Reading a nanobody interface on a PqqD family protein

One glutamate stands out from a helix of the target, a PqqD family protein from Actinomycetota, and the nanobody surrounds it with aromatic and aliphatic side chains. Beside it lie a hydrophobic groove and an exposed strand edge. Every structure and binding outcome here is a computational prediction, and none comes from an assay.

Target: MDDHTPDALPEPSPDVVWRRLNDEVVLVHLPTNRIFSLNVTGARLWELLSEEGSRAAIETRIGSEFGVAAGEVTAAVDALVSELLRERLVRARSSP

Starting nanobody: EVQLVESGGGLVQPGGSLRLSCAASGFTLTSYVMSWVRQAPGKGLEWVSYIIGIFGFINYADSVKGRFTISRDNSKNTLYLQMNSLRAEDTASYYCARSRYIDDPDIVWGQGTLVTVSS

Predicted starting complex, target first:
């Protein structure tokens, strides 16, 4: 946990459209027409990324809502967010 | 002890279907990135599909999209690959793999299961 871990998580890209289906989420990256999915836990993370930039706040919410230990949440968030960035589904937030 | 045991490979005609299974023990599937990776005869490894952690993020290689479906049954701690509309070029050994994240050098591999697509 060094200073290479950003304090803020990225936000959903405006190039992505999404629809909730039975508490899961389907994402479509419009420029490439690629389709992705997230289960109920991932759908909640996606929602939080739209609302809140703070990594700490998001991880606390996921851990408490789904009963997941803090270290496990951090690792899971890191793995997912890295791949969301690679697929251009999220982007860095605008900051002052 | 961490183990991955694949099954379900075999000989199938073009256009056919197979379902591969990967029984995991010694860890919980949802704590990791789980992948299917294949190796055609004389070729390098090709990532086929993965599902990420508790969030269930799924992605496929373009070569299999629309034909293959990754899934898991968490109550059985088992990963699946449903393969439909099989082609000769899908002939390969298919491996189940566990990693902490994409591009993790610490990968736990299964033994592989051979899929042969031939008339």
């Amino acid at each position: 946990m060094d200073d290479h871990t950003p304090d803020a998580l990225p936000e959903p890209s405006p190039d992505v459209v999404w629809r909730r289906l039975n508490d899961e989420v389907v994402l479509v990256h419009l420029p490439t027409n690629r389709i992705f999915s997230l289960n109920v836990t991932g759908a909640r993370l996606w929602e939080l990324l739209s609302e809140e930039g703070s990594r700490a706040a998001i991880e606390t919410r996921i851990g408490s809502e789904f009963g997941v230990a803090a270290g496990e949440v951090t690792a899971a968030v890191d793995a997912l967010v890295s791949e969301l960035l690679r697929e251009r589904l999220v982007r860095a937030r605008s900051s002052p | 002890e961490v183990q991955l045991v694949e099954s379900g490979g075999g000989l199938v005609q073009p256009g056919g279907s197979l379902r591969l299974s990967c029984a995991a023990s010694g860890f919980t599937l949802t704590s990791y990135v789980m992948s299917w990776v294949r190796q055609a005869p004389g070729k390098g490894l090709e990532w086929v599909s993965y599902i990420i952690g508790i969030f269930g993020f799924i992605n496929y290689a373009d070569s299999v999209k629309g034909r293959f479906t990754i899934s898991r049954d968490n109550s059985k701690n088992t990963l699946y690959l449903q393969m439909n509309s099989l082609r000769a070029e899908d002939t390969a050994s298919y491996y189940c793999a566990r990693s902490r994240y994409i591009d993790d050098p610490d990968i736990v591999w299964g033994q592989g299961t051979l899929v042969t697509v031939s008339s």

Numbering is sequential along each chain and follows no antibody scheme. The glutamate is the target's Glu83. The binder makes most of its starting contacts through CDR2, with some from CDR3 and the framework. Each variant changes the working design, meaning the best binder so far, and is compared with it.

Q: The binder's Ile58 forms a backbone-to-backbone hydrogen bond with target Ser37. Is a gain, a loss or no change predicted from Ile58 to Asn?

A: A loss. Asn58 only grazes Ser37, and binder Phe55 loses contact with target Ile62. Isoleucine favors an extended backbone, so it probably supports strand pairing better than asparagine.

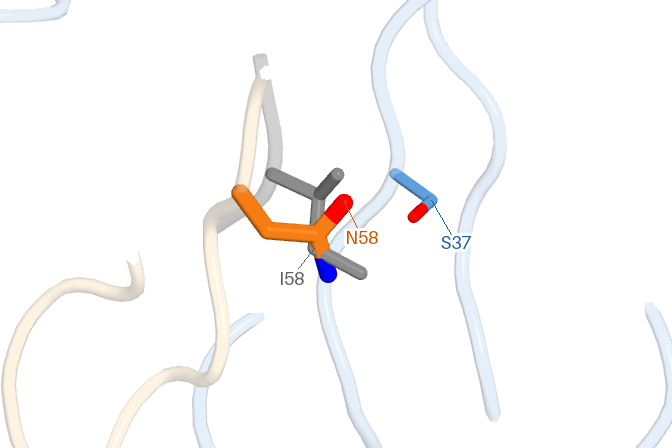
Ile58 to Asn beside target Ser37, with the old side chain gray, the new one orange and the target blue. These views use one predicted model apiece and draw its polar contacts as dashes; the description keeps to bonds found in a majority of the models.

Q: Binder Phe55 sits among target Thr41, Gly42, Leu45, Ile62, Ala76, Val77 and Leu80, its backbone hydrogen-bonded to that of Asn39. Binder Gly56 skims target Ser37, Leu38 and Asn39. Is predicted binding worse after Phe55 to Gln and Gly56 to His?

A: Yes, far worse, and the binder cannot be placed reliably. A polar amide likely suits this greasy pocket poorly, though histidine may also crowd the loop.

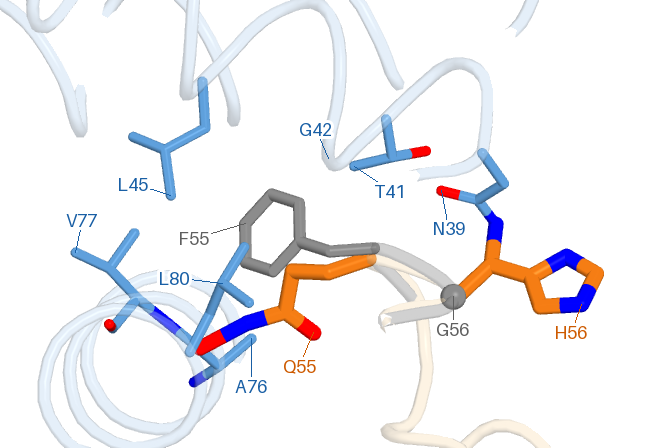
Phe55 to Gln and Gly56 to His, with target Asn39, Leu45 and Leu80.

Q: Binder Ile54 rests against target Thr41, Val68 and Ala76, with a backbone hydrogen bond to Asn39. Pair Ile54 to Arg with Phe55 to Ser in the neighboring pocket: is modelled binding stronger or weaker?

A: Much weaker. No dependable complex emerges. Both changes replace hydrophobic side chains with polar ones, so either could be responsible.

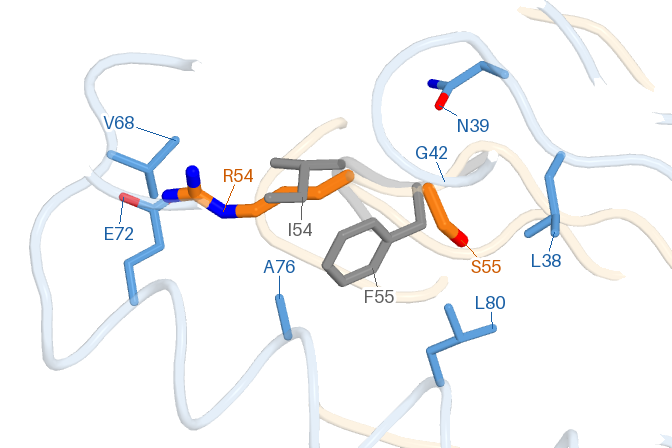
Ile54 to Arg and Phe55 to Ser, laid onto the earlier pose near target Gly42, Val68 and Ala76.

Q: Binder Tyr50 touches and hydrogen-bonds to target Glu83, while binder Ile52 lies against target Ala79, Leu80 and Glu83. Gain, loss or no change from Tyr50 to Arg with Ile52 to His?

A: A predicted loss. Arg50 forms a salt bridge with Glu83, His52 keeps the packing, and both His52 and binder Asn59 hydrogen-bond to that glutamate. However, Arg50 also approaches target Arg86. Repulsion, or the cost of burying polar groups, may outweigh the new bonds.

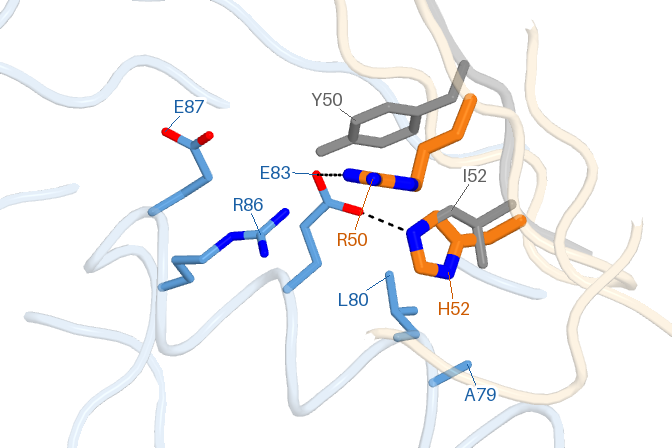
Tyr50 to Arg and Ile52 to His, with target Leu80, Glu83 and Arg86.

Q: Binder Thr30, in CDR1, has no lasting target contact, and binder Ile102, in CDR3, leans on target Glu83. Is the binder worse after Thr30 to Ile and Ile102 to Val?

A: No, it is predicted to bind better, and it becomes the working design. Ile30 stays clear of the target, Val102 still meets Glu83, and binder Asp103 loses its salt bridge with target Arg86. These contacts do not explain the gain.

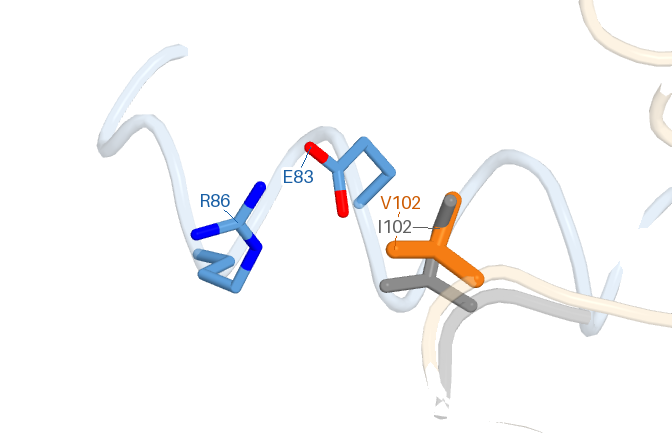
Ile102 to Val, with target Glu83 and Arg86.

Q: Binder Phe57 nestles among target Phe36, Leu38, Leu80, Glu83, Leu84 and Leu89, and binder Val102 touches Glu83. Which word fits Phe57 to Ile with Val102 to Arg: stronger or weaker?

A: Weaker, by a large predicted margin, with no trustworthy binding arrangement. Isoleucine's branch near the backbone may fit the groove badly, or arginine may be repelled by target Arg86.

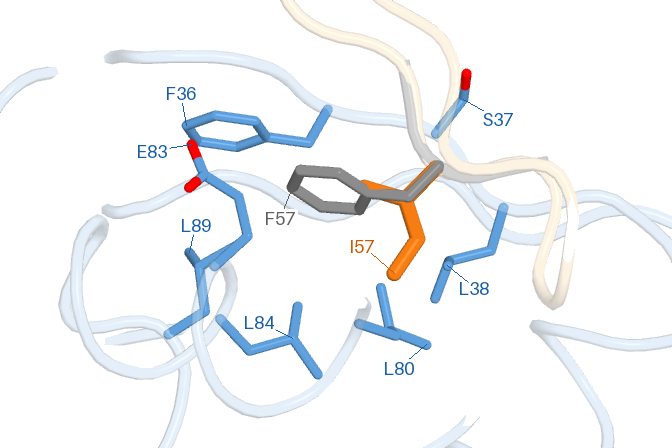
Phe57 to Ile, laid onto the earlier pose among target Phe36, Leu38 and Leu84.

Q: Binder Gly56 makes only glancing contact with target Ser37 through Asn39. Does Gly56 to Tyr bring a gain, a loss or no change?

A: A large computed loss, leaving the binder's position uncertain. The loop probably needs glycine's small size or its freedom to adopt unusual backbone angles.

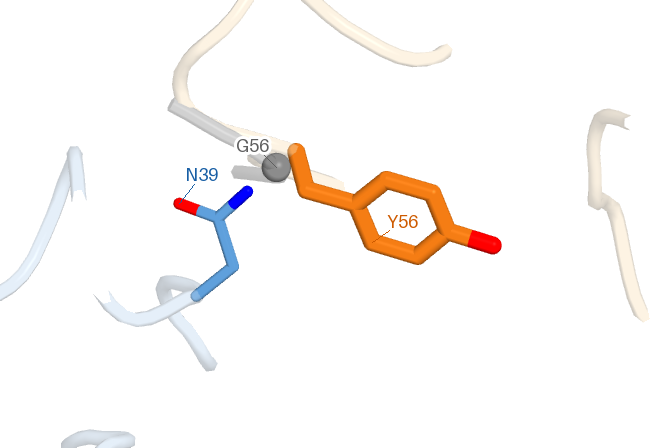
Gly56 to Tyr beside target Asn39.

Q: Binder Val33, in CDR1, makes no consistent contact with the target. Does Val33 to Thr make a worse binder?

A: No, predicted binding improves, and the change is carried forward. Thr33 has no consistent contact either, but binder Asp103 regains its salt bridge with target Arg86. The effect may be indirect, perhaps through the positioning of nearby loops.

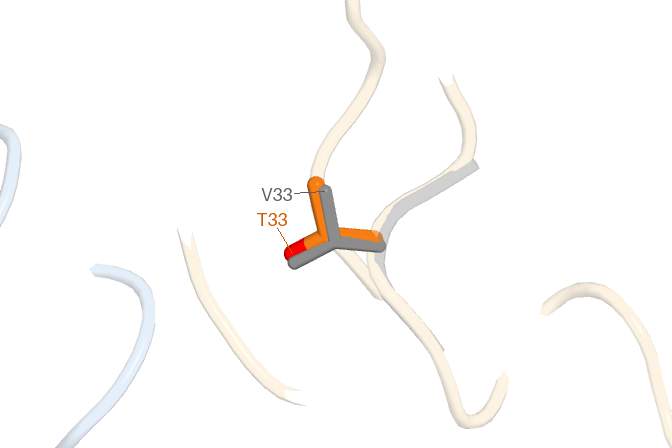
Val33 to Thr, with no target residue close enough to draw.

Q: Binder Phe55 fills the pocket by target Leu45, and binder Ile58 pairs with the backbone of target Ser37. Is binding expected to be stronger or weaker with Phe55 to Gln and Ile58 to Ala?

A: Far weaker, with no well-defined complex. Losing the buried ring is a likely cause, and alanine may also hold the strand less well.

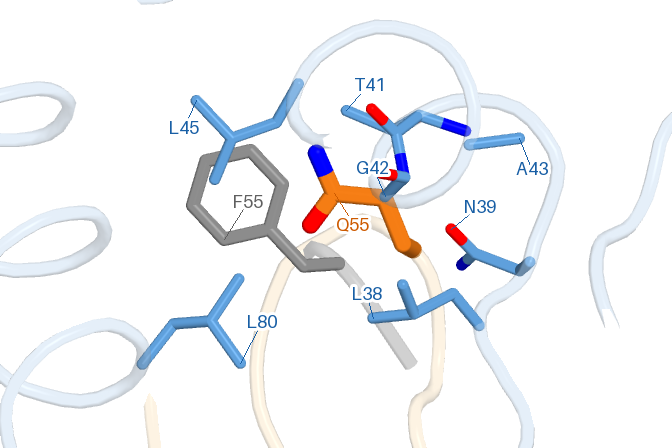
Phe55 to Gln, laid onto the earlier pose near target Gly42, Leu45 and Leu80.

Q: Binder Ile52 now touches target Ala79 and Glu83. Binder Asn59 lies against target Phe36 and hydrogen-bonds to Arg34 and Glu87. Gain, loss or no change from Ile52 to Val with Asn59 to Gln?

A: A large predicted loss. Val52 keeps Ala79 but trades Glu83 for target Leu80, while Gln59 keeps the hydrogen bonds and leaves Phe36. Each change alters length by just one carbon, suggesting a close fit at one or both positions.

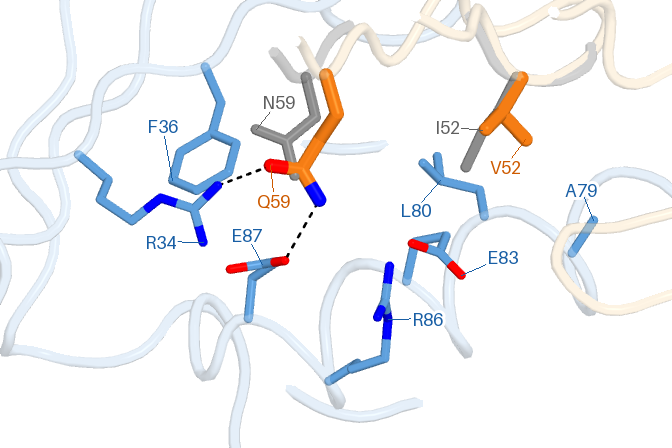
Ile52 to Val and Asn59 to Gln, with target Arg34, Phe36, Ala79 and Glu83.

Q: Binder Phe55 reaches target Leu45 and Ile62 in its pocket, and binder Val102 meets target Glu83. Is modelled binding worse after Phe55 to Leu and Val102 to Gly?

A: Yes, much worse, and no reliable placement is found. Leucine may underfill the pocket despite being hydrophobic, but glycine also removes a side chain and could loosen CDR3.

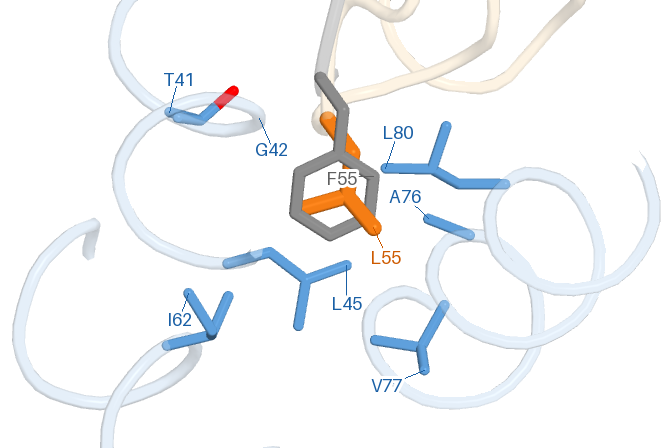
Phe55 to Leu among target Leu45, Ile62, Val77 and Leu80.

Q: Binder Phe57 occupies the groove lined by target Phe36, Leu38 and Leu84. Stronger or weaker after Phe57 to Glu?

A: Far weaker in the prediction, with no credible bound arrangement. Burying a carboxylate among hydrophobic residues, close to the like charge of target Glu83, is probably costly.

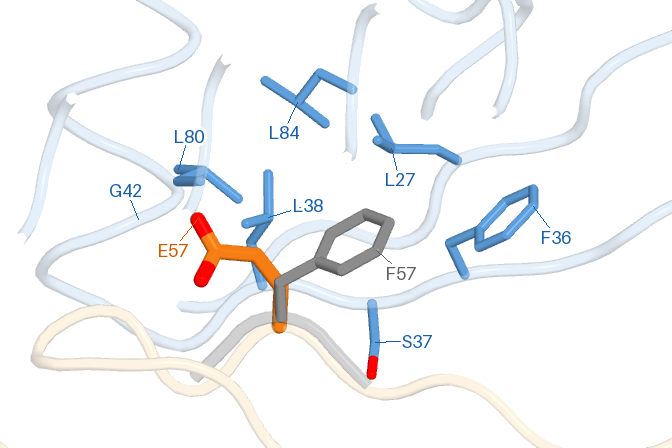
Phe57 to Glu, laid onto the earlier pose near target Phe36, Leu38 and Leu84.

Q: Binder Phe57 reaches across that groove to target Leu89, whereas binder Pro105, in CDR3, has no stable target contact. Gain, loss or no change from Phe57 to Leu with Pro105 to Asp?

A: A predicted gain, and both changes join the working design. Leu57 keeps all the groove contacts except Leu89, and Asp105 stays off the target. Binder Tyr101 gains contact with target Ser82, while binder Asn59 and Asp103 lose their bonds to target Arg34 and Arg86, respectively. Leucine seems to suit the groove, but the gain could also come from a reshaped CDR3.

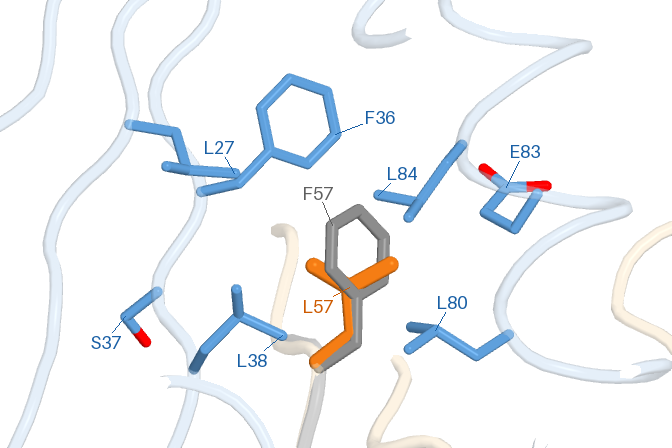
Phe57 to Leu among target Phe36, Leu38, Leu80 and Leu84.

Q: Binder Thr33 now brushes target Ala79. Is the binder worse after Thr33 to Val?

A: Yes, it is predicted to bind worse. Val33 makes no lasting contact. The two side chains are similar in shape, and threonine has now won in two backgrounds, so its hydroxyl probably matters, although the contacts do not show how.

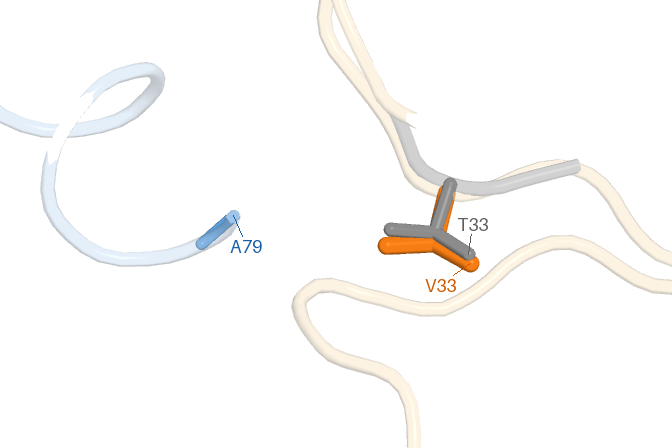
Thr33 to Val near target Ala79.

Q: Binder Ile54 covers target Thr41, Val68 and Ala76, and binder Val102 rests on target Glu83. Is binding stronger or weaker with Ile54 to Ala and Val102 to Ile?

A: Much weaker, as computed, and the complex is poorly defined. The starting design accommodates Ile102, so suspicion falls on alanine leaving the hydrophobic patch uncovered, though that change is not tested alone.

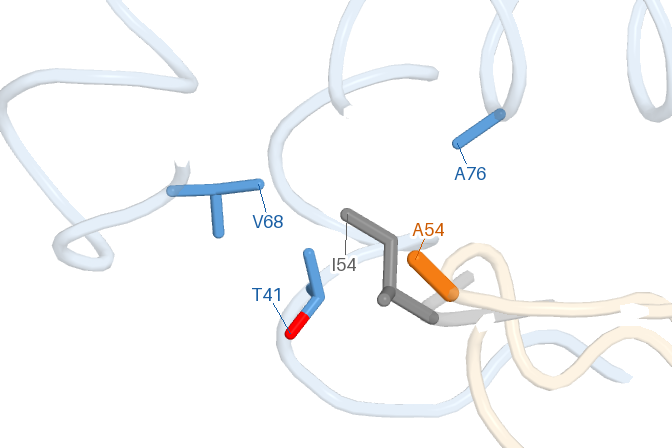
Ile54 to Ala, laid onto the earlier pose by target Thr41, Val68 and Ala76.

Q: Binder Thr33 grazes target Ala79, and binder Ile52 sits against target Ala79 and Glu83. Gain, loss or no change from Thr33 to Val with Ile52 to Met?

A: A large predicted loss. Val33 has no regular contact, Met52 keeps the same partners, and binder Asp103 again bridges to target Arg86. Binder Ile54 loses target Thr41, however, and binder Tyr101 loses target Ser82. The drop exceeds that for Val33 alone, so the longer methionine may be nudging its neighbors out of place.

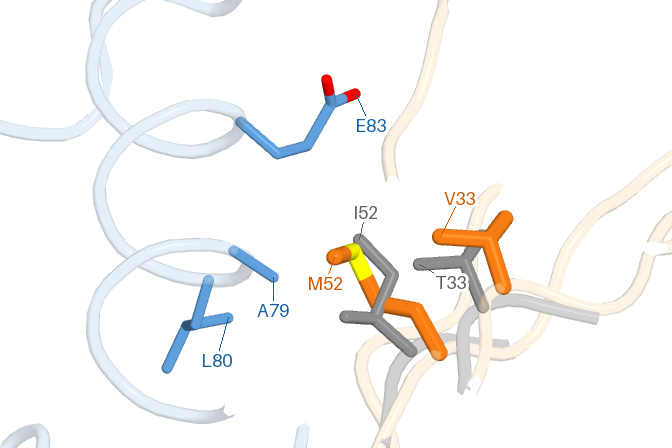
Thr33 to Val and Ile52 to Met, with target Ala79, Leu80 and Glu83.

Q: Binder Gly56 passes lightly over target Ser37 through Asn39, and binder Ile58 bonds to the Ser37 backbone. Is predicted binding worse after Gly56 to Ser and Ile58 to Leu?

A: Yes, far worse. Ser56 touches and hydrogen-bonds to Asn39, and Leu58 keeps the backbone bond, so the contacts do not account for it. Strain in the loop or a weaker preference for strand geometry might.

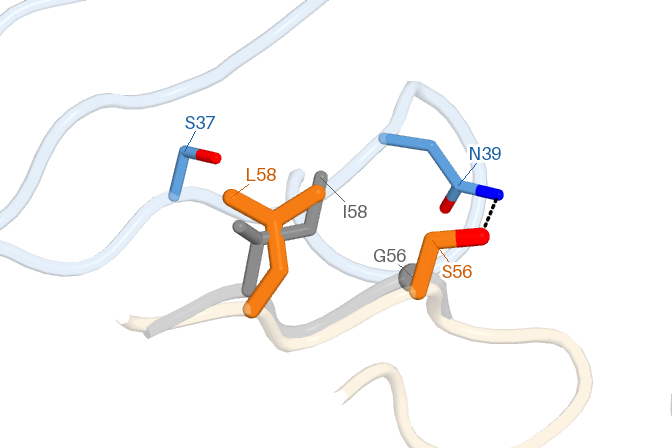
Gly56 to Ser and Ile58 to Leu, with target Ser37 and Asn39.

Q: Binder Arg100 just reaches target Ala79, and binder Val102 presses on target Glu83. Stronger or weaker after Arg100 to Val and Val102 to Glu?

A: Much weaker in the model. Val100 has no sustained contact, and Glu102 only skims target Ser82. Glu83 plausibly repels the new glutamate, and losing the arginine could also disturb CDR3.

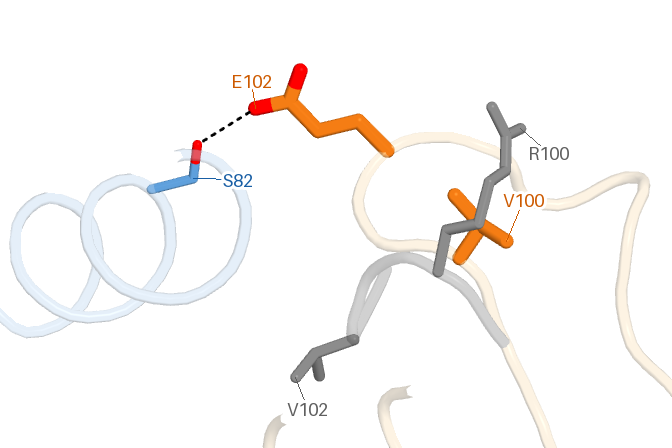
Arg100 to Val and Val102 to Glu near target Ser82, with the old binder laid onto the new pose.

The best design carries Thr30 to Ile, Val33 to Thr, Phe57 to Leu, Ile102 to Val and Pro105 to Asp. It is predicted to bind far better than the starting nanobody, and its interface is modelled with confidence.

Final nanobody: EVQLVESGGGLVQPGGSLRLSCAASGFTLISYTMSWVRQAPGKGLEWVSYIIGIFGLINYADSVKGRFTISRDNSKNTLYLQMNSLRAEDTASYYCARSRYVDDDDIVWGQGTLVTVSS

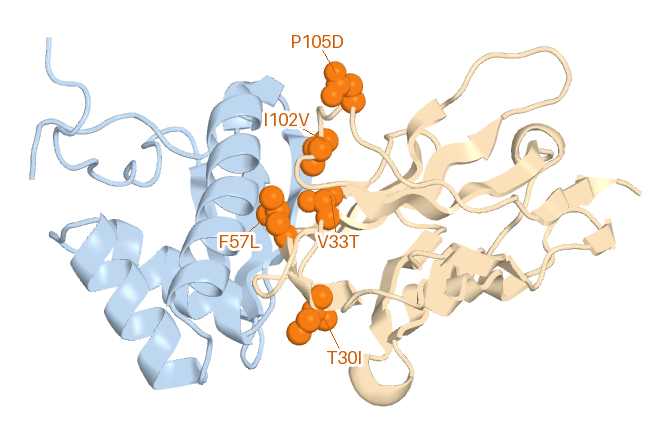
The final complex, with the target pale blue, the binder pale orange and side chains that differ from the start as orange spheres.

The predictions favor a binder whose CDR2 lays hydrophobic side chains into the target's groove while pairing with its strand edge. Binder Ile54 covers the patch at target Val68, and binder Phe55 fills the pocket over target Gly42. Binder position 57 accepts leucine or phenylalanine against target Phe36 and Leu38. Glycine is favored at binder position 56, and isoleucine at 58, where the backbone meets target Ser37. Much of this evidence comes from paired changes, so individual contributions remain uncertain.

Around target Glu83, the predictions favor uncharged, closely fitting binder residues: Tyr50, Ile52 and Val102, with Asn59 and Tyr101 packing nearby. They also prefer threonine to valine at binder position 33, although it scarcely reaches the target. They argue against small or polar replacements in the hydrophobic groove, bulk at binder position 56, and charges placed beside like charges on the target helix. Extra hydrogen bonds and salt bridges do not reliably improve predicted binding, so the fit of CDR2 is the first thing to preserve.